Replacements in an antibody Fv designed against a biotinyl-binding domain

The target was the biotinyl-binding domain of the methylmalonyl-CoA carboxyltransferase 1.3S subunit from Propionibacterium freudenreichii subsp. shermanii.

Target sequence: GAGAGKAGEGEIPAPLAGTVSKILVKEGDTVKAGQTVLVLEAMKMETEINAPTDGKVEKVLVKERDAVQGGQGLIKIG

Starting Fv, numbered sequentially along each chain: VH: QVQLVQSGAEVKKPGASVKVSCKAFGYTFTKYIMHWVRQAPGQGLEWVGWIIVINGITNYAQKFQGRVTMTRDTSISTAYMELSRLRSDDTAVYYCARSRNFLRNLDIWGQGTMVTVSS VL: DIQMTQSPSSVSASVGDRVTIACRASESNFGLFNWYQQRPGKAPQLLIYATSKLQSGVPSRFSGSGSGTDFTLTINSLQPEDFATYYCQQYQGLTLTFGGGTKLEIK

The two are predicted to dock like this:
């Protein structure tokens, strides 16, 4: 998306446009690299979004059922 | 036990089409995406496209748009790639490889199918 | 589109050496890289996924790391079976991009 189409530092971006199906973490959770943090539905297929690094979930930027654009920040990891 | 078995080598003339098959064994075929990747002699890996097995939705690299068609037959756990209007620079080994979804690695590869295009 | 530059294109090394192979994306992306090993005449095999995770059966002398645009594969204490070509790979949206490959040869 336009103004929100590029995730900020520490934010996990949506790899493609889709709908948030499930959010599997909360602010304050500790995550490991490769851990699934969110499920995105796109192209009639659920796609798992994984943490790229170890860290702490600082903010969840979306809600379940939100439509998101490619590049949009989903979850901020500190 | 988990494996992908591809059809045999093909020799084709420029302008012809080729259809390569990839039969899946030992896993639930419909739960995966099938990718096709080619490798010209002495060259690197080049992604051709993928097909979502359960629903047949495809995505092709721009270079192959209009010349490639990917299909599958879920009753025999087989994916297909057809490349038309062949030219000499389509000579390559063509691999099928699976992934769990869009963000996952290609964990199982077929043995490869050599397609040679020569006059 | 994201361009992937893999370096070096080839490297000569001896058994027991430590080798580092780099992959650089032209812009920052999702940050997850995969690495494949291809022995001569064989199909590629997954070596490392999610930047740093070893695929089952891969010896611990292999490691992956990186973030942002810069990713590396390191082989500690090179063994004879490690002489192969190595490819990095990343997703960009719905598409895959491979690095150009690094051929690791016996010195």
């Amino acid at each position: 998306g336009a103004g929100a189409g590029k995730a900020g530092e520490g934010e996990i971006p949506a790899p493609l446009a889709g709908t948030v199906s499930k959010i599997l973490v909360k602010e304050g959770d500790t995550v490991k690299a490769g851990q699934t943090v969110l499920v995105l539905e796109a192209m009639k297929m659920e796609t798992e979004i994984n943490a790229p690094t170890d860290g702490k979930v600082e903010k969840v930027l979306v809600k379940e059922r939100d439509a998101v654009q490619g590049g949009q920040g989903l979850i901020k990891i500190g | 036990q988990v494996q992908l078995v591809q059809s045999g080598a093909e020799v084709k003339k420029p302008g012809a089409s080729v259809k390569v098959s990839c039969k899946a064994f030992g896993y639930t075929f419909t739960k995966y995406i099938m990718h096709w990747v080619r490798q010209a002699p002495g060259q690197g890996l080049e992604w051709v496209g993928w097909i979502i097995v359960i629903n047949g939705i495809t995505n092709y690299a721009q270079k192959f748009q209009g010349r490639v068609t990917m299909t599958r037959d879920t009753s025999i756990s087989t994916a297909y790639m057809e490349l038309s209007r062949l030219r000499s620079d389509d000579t390559a080994v063509y691999y099928c490889a699976r992934s769990r979804n869009f963000l996952r690695n290609l964990d199982i590869w077929g043995q490869g199918t050599m397609v040679t295009v020569s006059s | 589109d994201i361009q992937m530059t893999q370096s070096p294109s080839s490297v000569s090394a001896s058994v027991g050496d430590r080798v580092t192979i780099a992959c650089r994306a032209s812009e920052s992306n999702f940050g997850l890289f995969n690495w494949y090993q291809q022995r001569p005449g064989k199909a590629p095999q997954l070596l490392i996924y999610a930047t740093s995770k070893l695929q089952s059966g891969v010896p611990s002398r292999f490691s992956g790391s990186g973030s942002g645009t810069d990713f590396t594969l390191t082989i500690n204490s090179l063994q004879p079976e490690d002489f192969a070509t190595y490819y990095c790979q990343q997703y960009q949206g719905l598409t895959l991009t491979f690095g150009g490959g690094t051929k690791l040869e016996i010195k």

All structures and outcomes here were computed predictions, not laboratory measurements.

The first variant combined heavy Asn55Tyr and light Phe30Ile. In the starting design, heavy Asn55 grazed target Met43, and light Phe30 lay against target Ile12 and Pro13. The predicted binding call was a loss, so the starting design remained the current lead. The variant could not be placed reliably on the target, leaving the cause unclear.

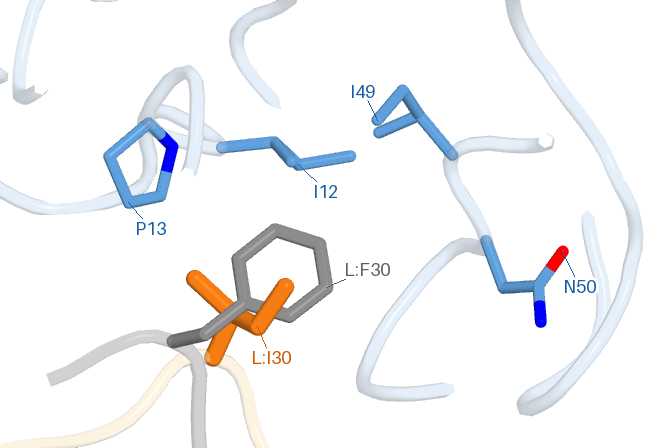
Light Phe30Ile near target Ile12, Pro13, Ile49 and Asn50, with the old side chain gray, the new one orange and target residues blue. The close-ups each come from a single predicted structure, whose polar contacts are dashed; the text counts only contacts that most of the models share.

Heavy Ile33Gln, Asn101Ile and Arg104Ser came with light Leu94Tyr. Heavy Ile33 had rested on target Met45, heavy Asn101 had skimmed target Met45 through Glu48, heavy Arg104 had formed a salt bridge with target Glu48, and light Leu94 had met target Leu16. The set probably impaired predicted binding slightly and was dropped. No dependable pose emerged to show which replacement mattered.

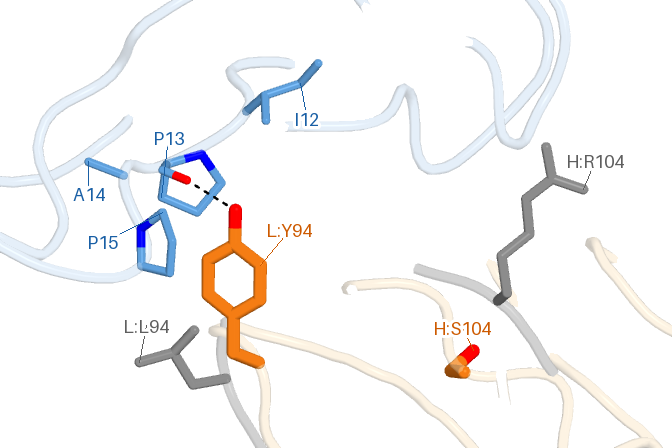
Light Leu94Tyr and heavy Arg104Ser with target Ile12 through Pro15, the old binder overlaid on the new pose.

Heavy Val53Ile and light Leu96Ser changed two residues without steady target contact. Carrying them, the modelled complex appeared about as stable as the current lead, which was retained. Neither new side chain engaged the target. Elsewhere, gains such as heavy Trp50 meeting target Met43 may have offset losses that included the salt bridge to target Glu48.

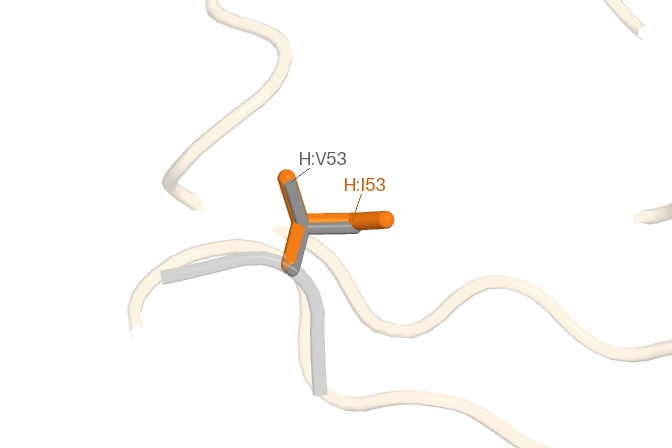
Heavy Val53Ile, with the old binder overlaid on the new pose and no target residue close enough to draw.

Heavy Ile33Tyr and Phe102Ser replaced an isoleucine touching target Met45 and a ring spanning target Leu16, Met43 and Thr47. This variant was expected to bind more weakly than the current lead and was set aside. Its pose was uncertain. Serine may have left the nonpolar patch uncovered, or tyrosine may have crowded it.

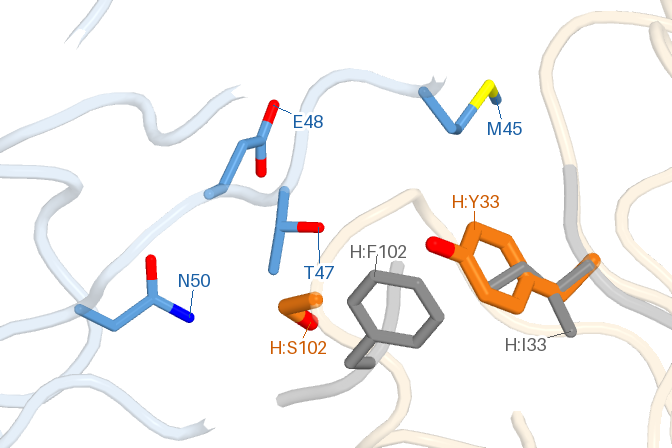
Heavy Phe102Ser and Ile33Tyr with target Met45, Thr47, Glu48 and Asn50, the old binder overlaid on the new pose.

Heavy Asn55Ile and light Phe30Tyr revisited the asparagine beside target Met43 and the ring on target Ile12 and Pro13. The pair strengthened predicted binding, and this variant became the current lead. Heavy Ile55 settled against target Met43 and Lys44, while light Tyr30 stayed on target Pro13. Isoleucine plausibly suited methionine and the hydrocarbon stem of lysine better than a polar amide had, though neither replacement was tested alone.

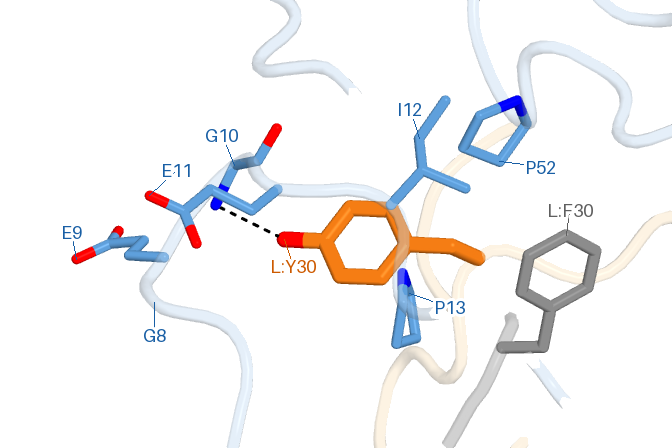
Light Phe30Tyr beside target Gly8 through Pro13 and Pro52.

Light Asn29Thr and Gln92Tyr altered an asparagine brushing target Pro13 and a glutamine with no steady partner. The modelled hold on the target was essentially unchanged, and neither was kept. Light Thr29 grazed target Pro52, and light Tyr92 reached target Ala2 and Gly3. That glycine-rich end of the target was probably too flexible to offer much anchorage.

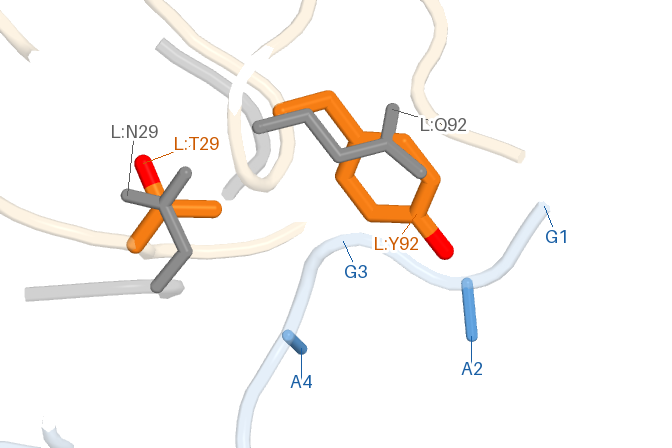
Light Gln92Tyr and Asn29Thr with target Gly1 through Ala4.

Light Gln92Tyr was then paired with heavy Ile57Val, which shortened a side chain resting on target Met43. The computed binding call was no change, and the current lead stood. In a shifted pose, heavy Val57 only brushed target Met43 and light Tyr92 found no lasting contact. New packing, including light Leu94 on target Met43, may have compensated.

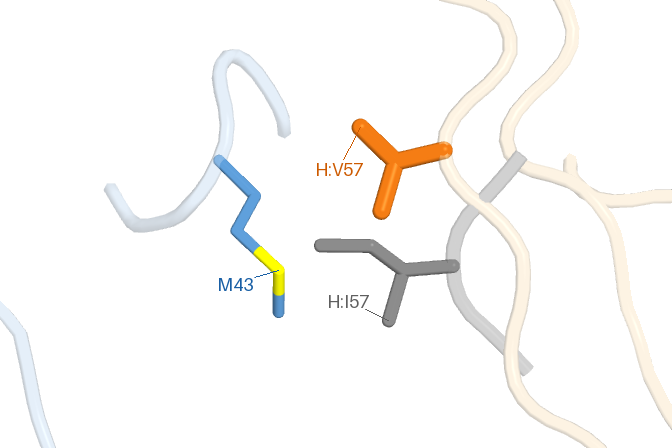
Heavy Ile57Val beside target Met43.

Heavy Arg100Lys and Asn105Pro were combined with light Tyr91Gln and Gln92Tyr. Heavy Arg100 had grazed target Met45, and the other three had no steady contact. The set probably improved binding, by a large predicted margin, and the variant became the current lead. Light Tyr92 now lay against target Pro13 and Pro15 and hydrogen-bonded to the backbone of the former. Heavy Asn101 gained a hydrogen bond to target Glu48, and heavy Trp50 met target Met43.

Aromatic rings pack well on proline, but the same tyrosine had brought no gain in two earlier variants. The other three replacements added no contacts of their own, so they may have reshaped the loops in a way that let it settle there.

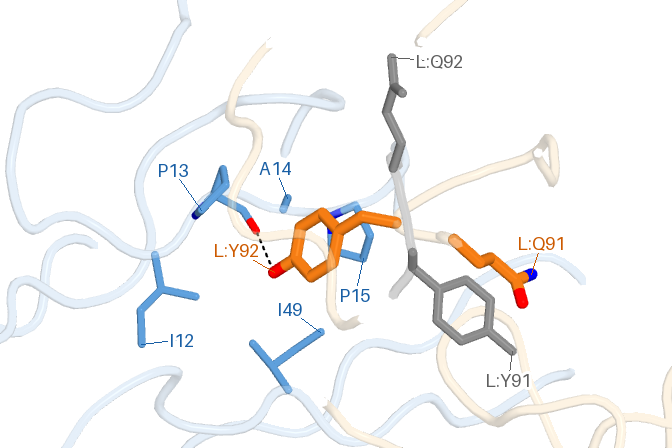
Light Gln92Tyr and Tyr91Gln with target Ile12 through Pro15 and Ile49.

Heavy Ile52Val, Ile54Tyr and Ile57Phe came with light Gly93Val. Heavy Ile52 had covered target Met43 and Met45, and heavy Ile57 target Met43. Heavy Ile54 and light Gly93 had skimmed target Lys44 and Pro15, respectively. The modelled complex appeared less stable than the current lead, and the set was dropped. Heavy Tyr54 gained packing on target Lys44, but heavy Val52 lost target Met43 and light Tyr92 left target Pro13. Replacing the neighbouring glycine may have strained that light-chain loop.

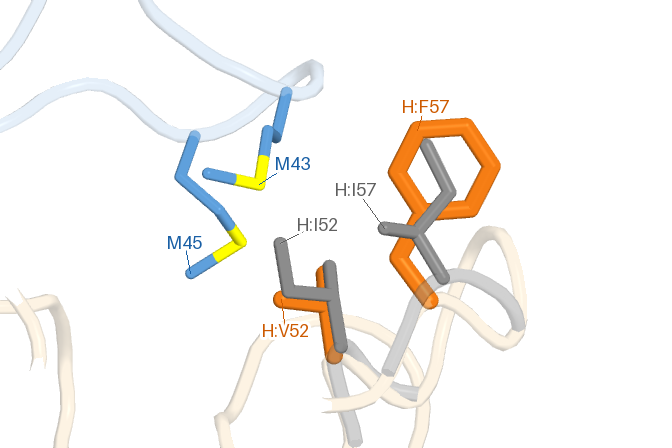
Heavy Ile52Val and Ile57Phe with target Met43 and Met45.

Heavy Ile52Tyr and Ile57Val changed two isoleucines on target Met43, the first of which also touched target Met45. The variant was expected to bind far more weakly than the current lead and was discarded. Heavy Tyr52 kept both methionines and hydrogen-bonded to the target Met43 backbone, but heavy Val57 disengaged. Heavy Trp50, Ile55 and Asn101 each lost a contact, suggesting that the larger ring displaced its neighbours.

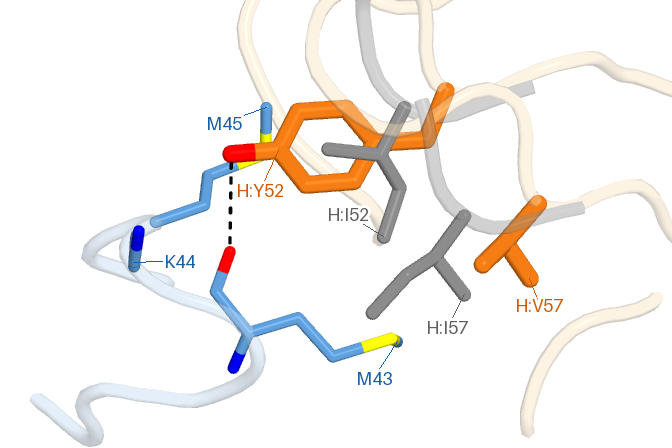
Heavy Ile52Tyr and Ile57Val with target Met43, Lys44 and Met45.

Heavy Trp50Leu and Asn101His were joined by light Asn29Val and Tyr92Leu. Heavy Trp50 had touched target Met43, and heavy Asn101 had hydrogen-bonded to target Glu48 and the Glu46 backbone. Light Asn29 had grazed target Pro13, while light Tyr92 covered target Pro13 and Pro15. The replacements greatly weakened predicted binding and were not kept. Heavy His101 lay on target Thr47 and Glu48 without either hydrogen bond, and the other new residues made little or no contact. Loosening several patches together probably explained the drop.

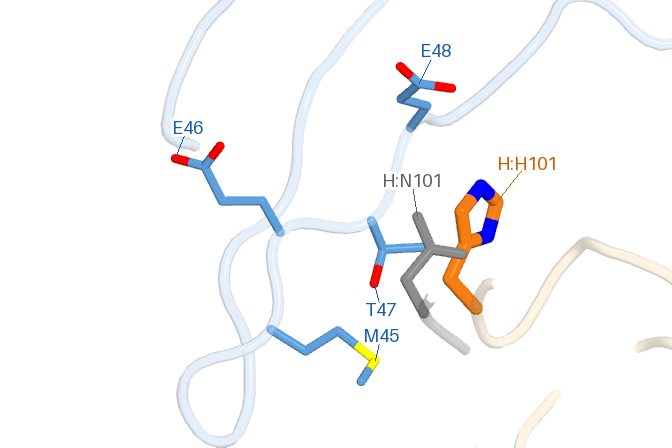
Heavy Asn101His beside target Met45 through Glu48.

Heavy Ile52Val and light Tyr92Met altered the residues covering target Met43 and Met45 and target Pro13 and Pro15, respectively. The predicted hold on the target was about the same, so the current lead stayed. Heavy Val52 reached both methionines this time, while light Met92 turned to target Gly3. A new backbone hydrogen bond between light Gly93 and target Pro15 may have made up for the missing ring.

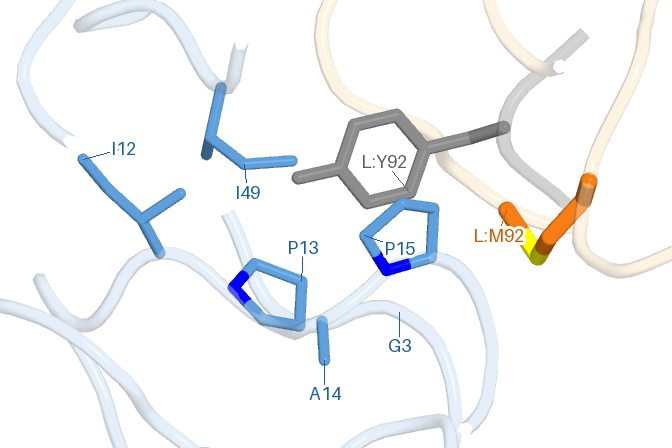
Light Tyr92Met with target Gly3, Ile12 through Pro15 and Ile49.

Heavy Ile55Phe and light Tyr92Leu replaced the isoleucine on target Met43 and Lys44 and the tyrosine on the target prolines. The predicted binding call was a loss, and both were dropped. The pose shifted, with heavy Phe55 retaining only target Lys44 and light Leu92 holding nothing steadily. Heavy Asn101 lost its hydrogen bonds, so the cost may have spread beyond the replaced sites.

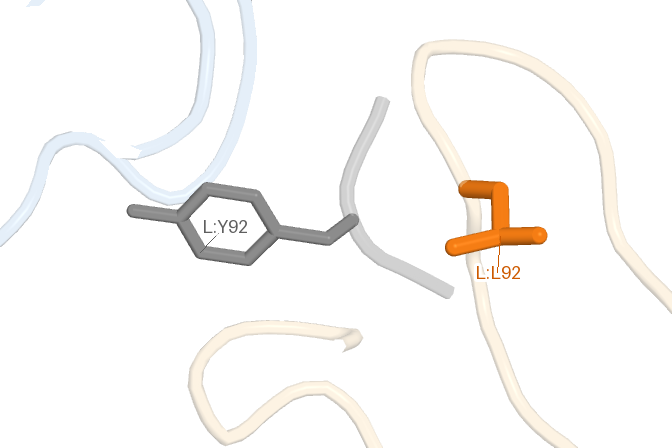
Light Tyr92Leu, with the old binder overlaid on the new pose and no target residue close enough to draw.

Heavy Arg104Asn and light Tyr92Gln changed an arginine that by then only grazed target Glu48 and the ring on target Pro13 and Pro15. The pair probably impaired binding, severely in the prediction, and was rejected. Neither new residue kept a steady contact, and heavy Asn101 lost its bond to target Glu48. Uncovering the prolines and removing positive charge near the glutamate may both have contributed.

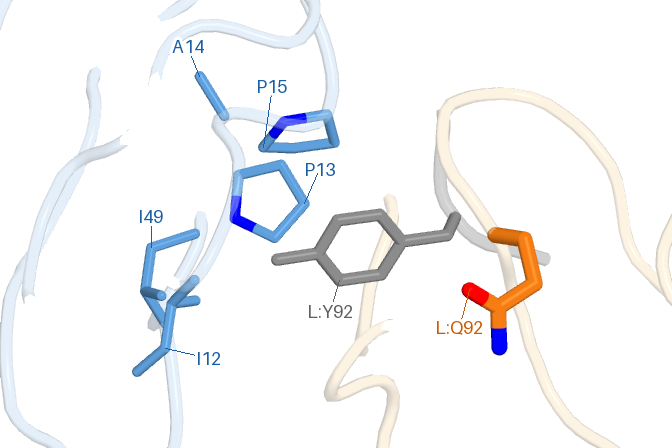
Light Tyr92Gln with target Ile12 through Pro15 and Ile49.

Heavy Asn101Gln came with light Asn29Ile, Tyr30Phe and Gln91Thr. Heavy Asn101 had engaged target Glu46 through Glu48, and light Tyr30 had touched target Pro13 and Pro52 while bonding to the target Gly10 backbone. The other two had little or no contact. The modelled complex appeared as stable as the current lead, which was retained. Heavy Gln101 kept only the bond to the target Glu46 backbone, and light Phe30 kept both prolines, suggesting that the hydroxyl there was dispensable. Light Tyr92 left target Pro13 without evident cost.

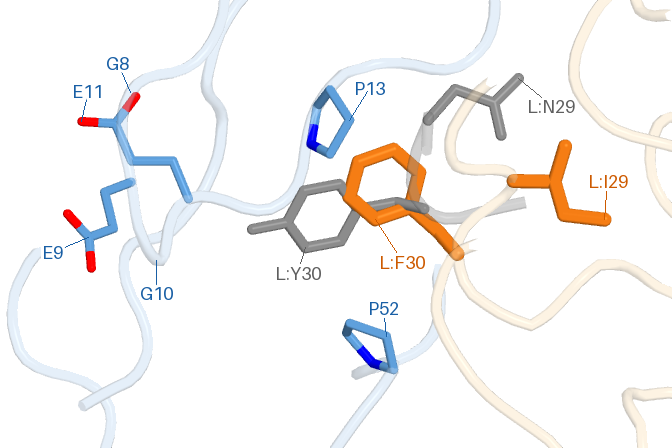
Light Tyr30Phe and Asn29Ile with target Gly8 through Glu11, Pro13 and Pro52.

Heavy Ile57Phe, Phe102Val and Leu103Thr were combined with light Lys53Thr. Heavy Ile57 had touched target Met43, heavy Phe102 target Leu16, Met43 and Met45, and heavy Leu103 target Pro15 and Thr47. Light Lys53 had brushed target Gly34. The variant was expected to bind about as tightly as the current lead and was not adopted. Heavy Val102 made only faint contacts, whereas heavy Thr103 hydrogen-bonded to the target Glu48 backbone. Those effects may have cancelled.

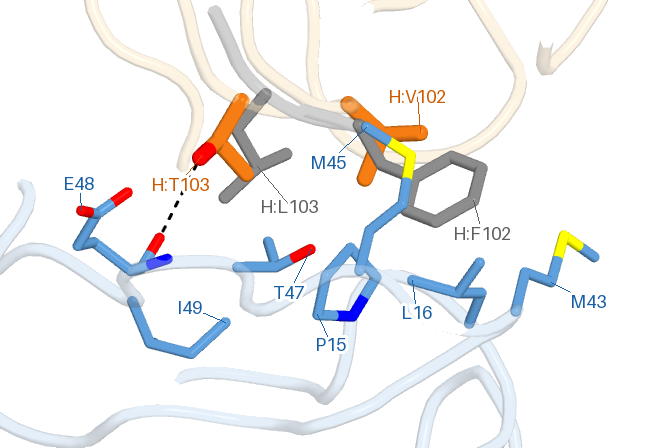
Heavy Leu103Thr and Phe102Val with target Pro15, Leu16, Met43, Met45, Thr47 and Glu48.

Heavy Phe102Leu and light Leu94Val shrank two residues on target Leu16, the first of which also covered target Met43 and Met45. They sharply weakened predicted binding and were discarded. Heavy Leu102 lost both methionines, and light Val94 merely skimmed target Pro15 and Leu16. Since valine at heavy 102 had been tolerated in other company, shrinking both residues without compensation was a likelier cause than ring loss alone.

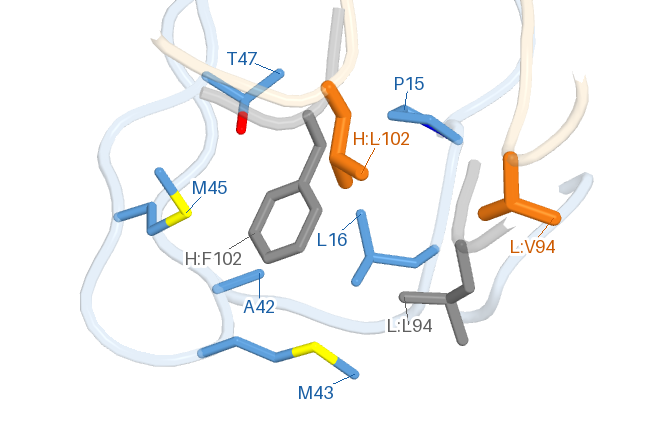
Heavy Phe102Leu and light Leu94Val with target Pro15, Leu16, Met43 and Met45.

Heavy Leu103Thr and light Tyr30Phe replaced the leucine on target Pro15 and Thr47 and the tyrosine contacting target Gly10, Pro13 and Pro52. The predicted hold on the target was stronger, and this variant became the current lead. Heavy Thr103 stayed on target Thr47 and again bonded to the target Glu48 backbone, while light Phe30 retained target Pro13. A small hydroxyl-bearing residue plausibly suited the exposed strand backbone, this time with heavy Phe102 intact, although its effect was not isolated.

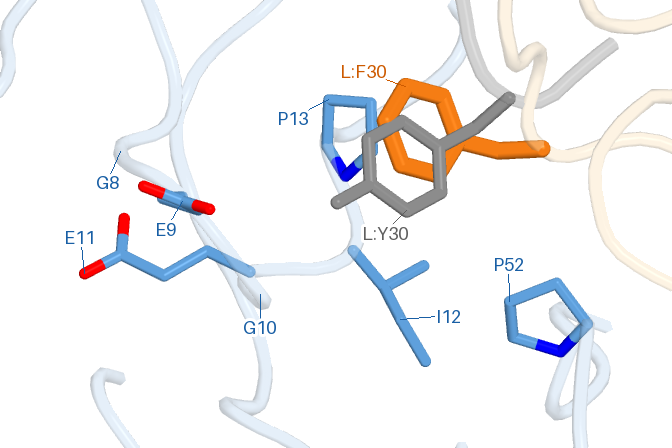
Light Tyr30Phe beside target Gly8 through Pro13 and Pro52.

Heavy Trp50Tyr and Ile55Phe changed a tryptophan now only brushing target Met43 and the isoleucine on target Met43 and Lys44. The computed binding call was a large loss, and the current lead stood. Heavy Phe55 kept both partners, but heavy Tyr50 had none. Heavy Phe102 lost target Met43 and its backbone hydrogen bond to target Thr47, suggesting that the replacements disturbed the seating of the adjacent loop.

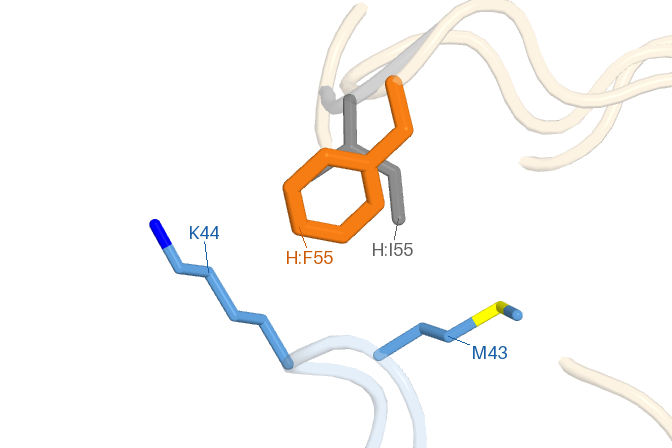
Heavy Ile55Phe beside target Met43 and Lys44.

The best design overall carried heavy Asn55Ile, Arg100Lys, Leu103Thr and Asn105Pro with light Tyr91Gln and Gln92Tyr, light 30 having returned to phenylalanine. It was predicted to bind far better than the start, with a confidently modelled interface.

Final sequence: VH: QVQLVQSGAEVKKPGASVKVSCKAFGYTFTKYIMHWVRQAPGQGLEWVGWIIVIIGITNYAQKFQGRVTMTRDTSISTAYMELSRLRSDDTAVYYCARSKNFTRPLDIWGQGTMVTVSS VL: DIQMTQSPSSVSASVGDRVTIACRASESNFGLFNWYQQRPGKAPQLLIYATSKLQSGVPSRFSGSGSGTDFTLTINSLQPEDFATYYCQQQYGLTLTFGGGTKLEIK

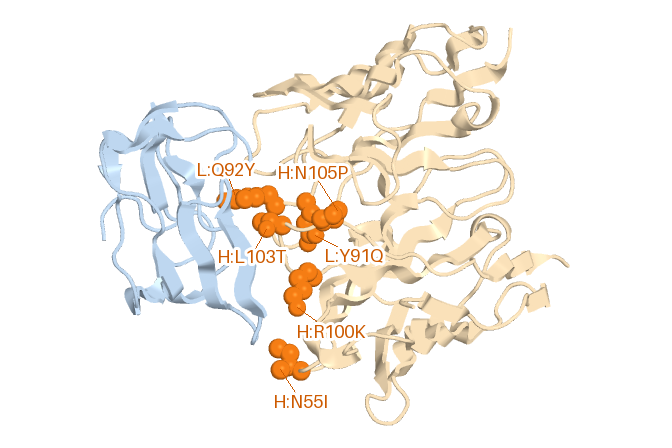
The whole final complex, with the target pale blue, the binder pale orange and side chains that differ from the start as orange spheres.

The predictions favored aliphatic cover over target Met43, Lys44 and Met45, supplied by isoleucines at heavy 33, 52, 54 and 55. Every variant with an aromatic ring at one of those positions fared worse, though always alongside other replacements. Target Leu16 was best served by substantial nonpolar residues, heavy Phe102 and light Leu94, and shrinking both together was disfavored.

Along the target strand from Glu46 to Glu48, the predictions favored polar partners: an amide at heavy 101, threonine at heavy 103 for the backbone, and arginine at heavy 104 for the salt bridge. Around target Pro13 and Pro15, they favored an aromatic ring at light 30 and tyrosine at light 92, the latter accompanied by heavy Lys100, heavy Pro105 and light Gln91. Methionine was tolerated at light 92, whereas variants changing that tyrosine to leucine or glutamine had weaker predicted binding. Across the interface, the predictions disfavored added bulk that won a local contact while unseating its neighbours.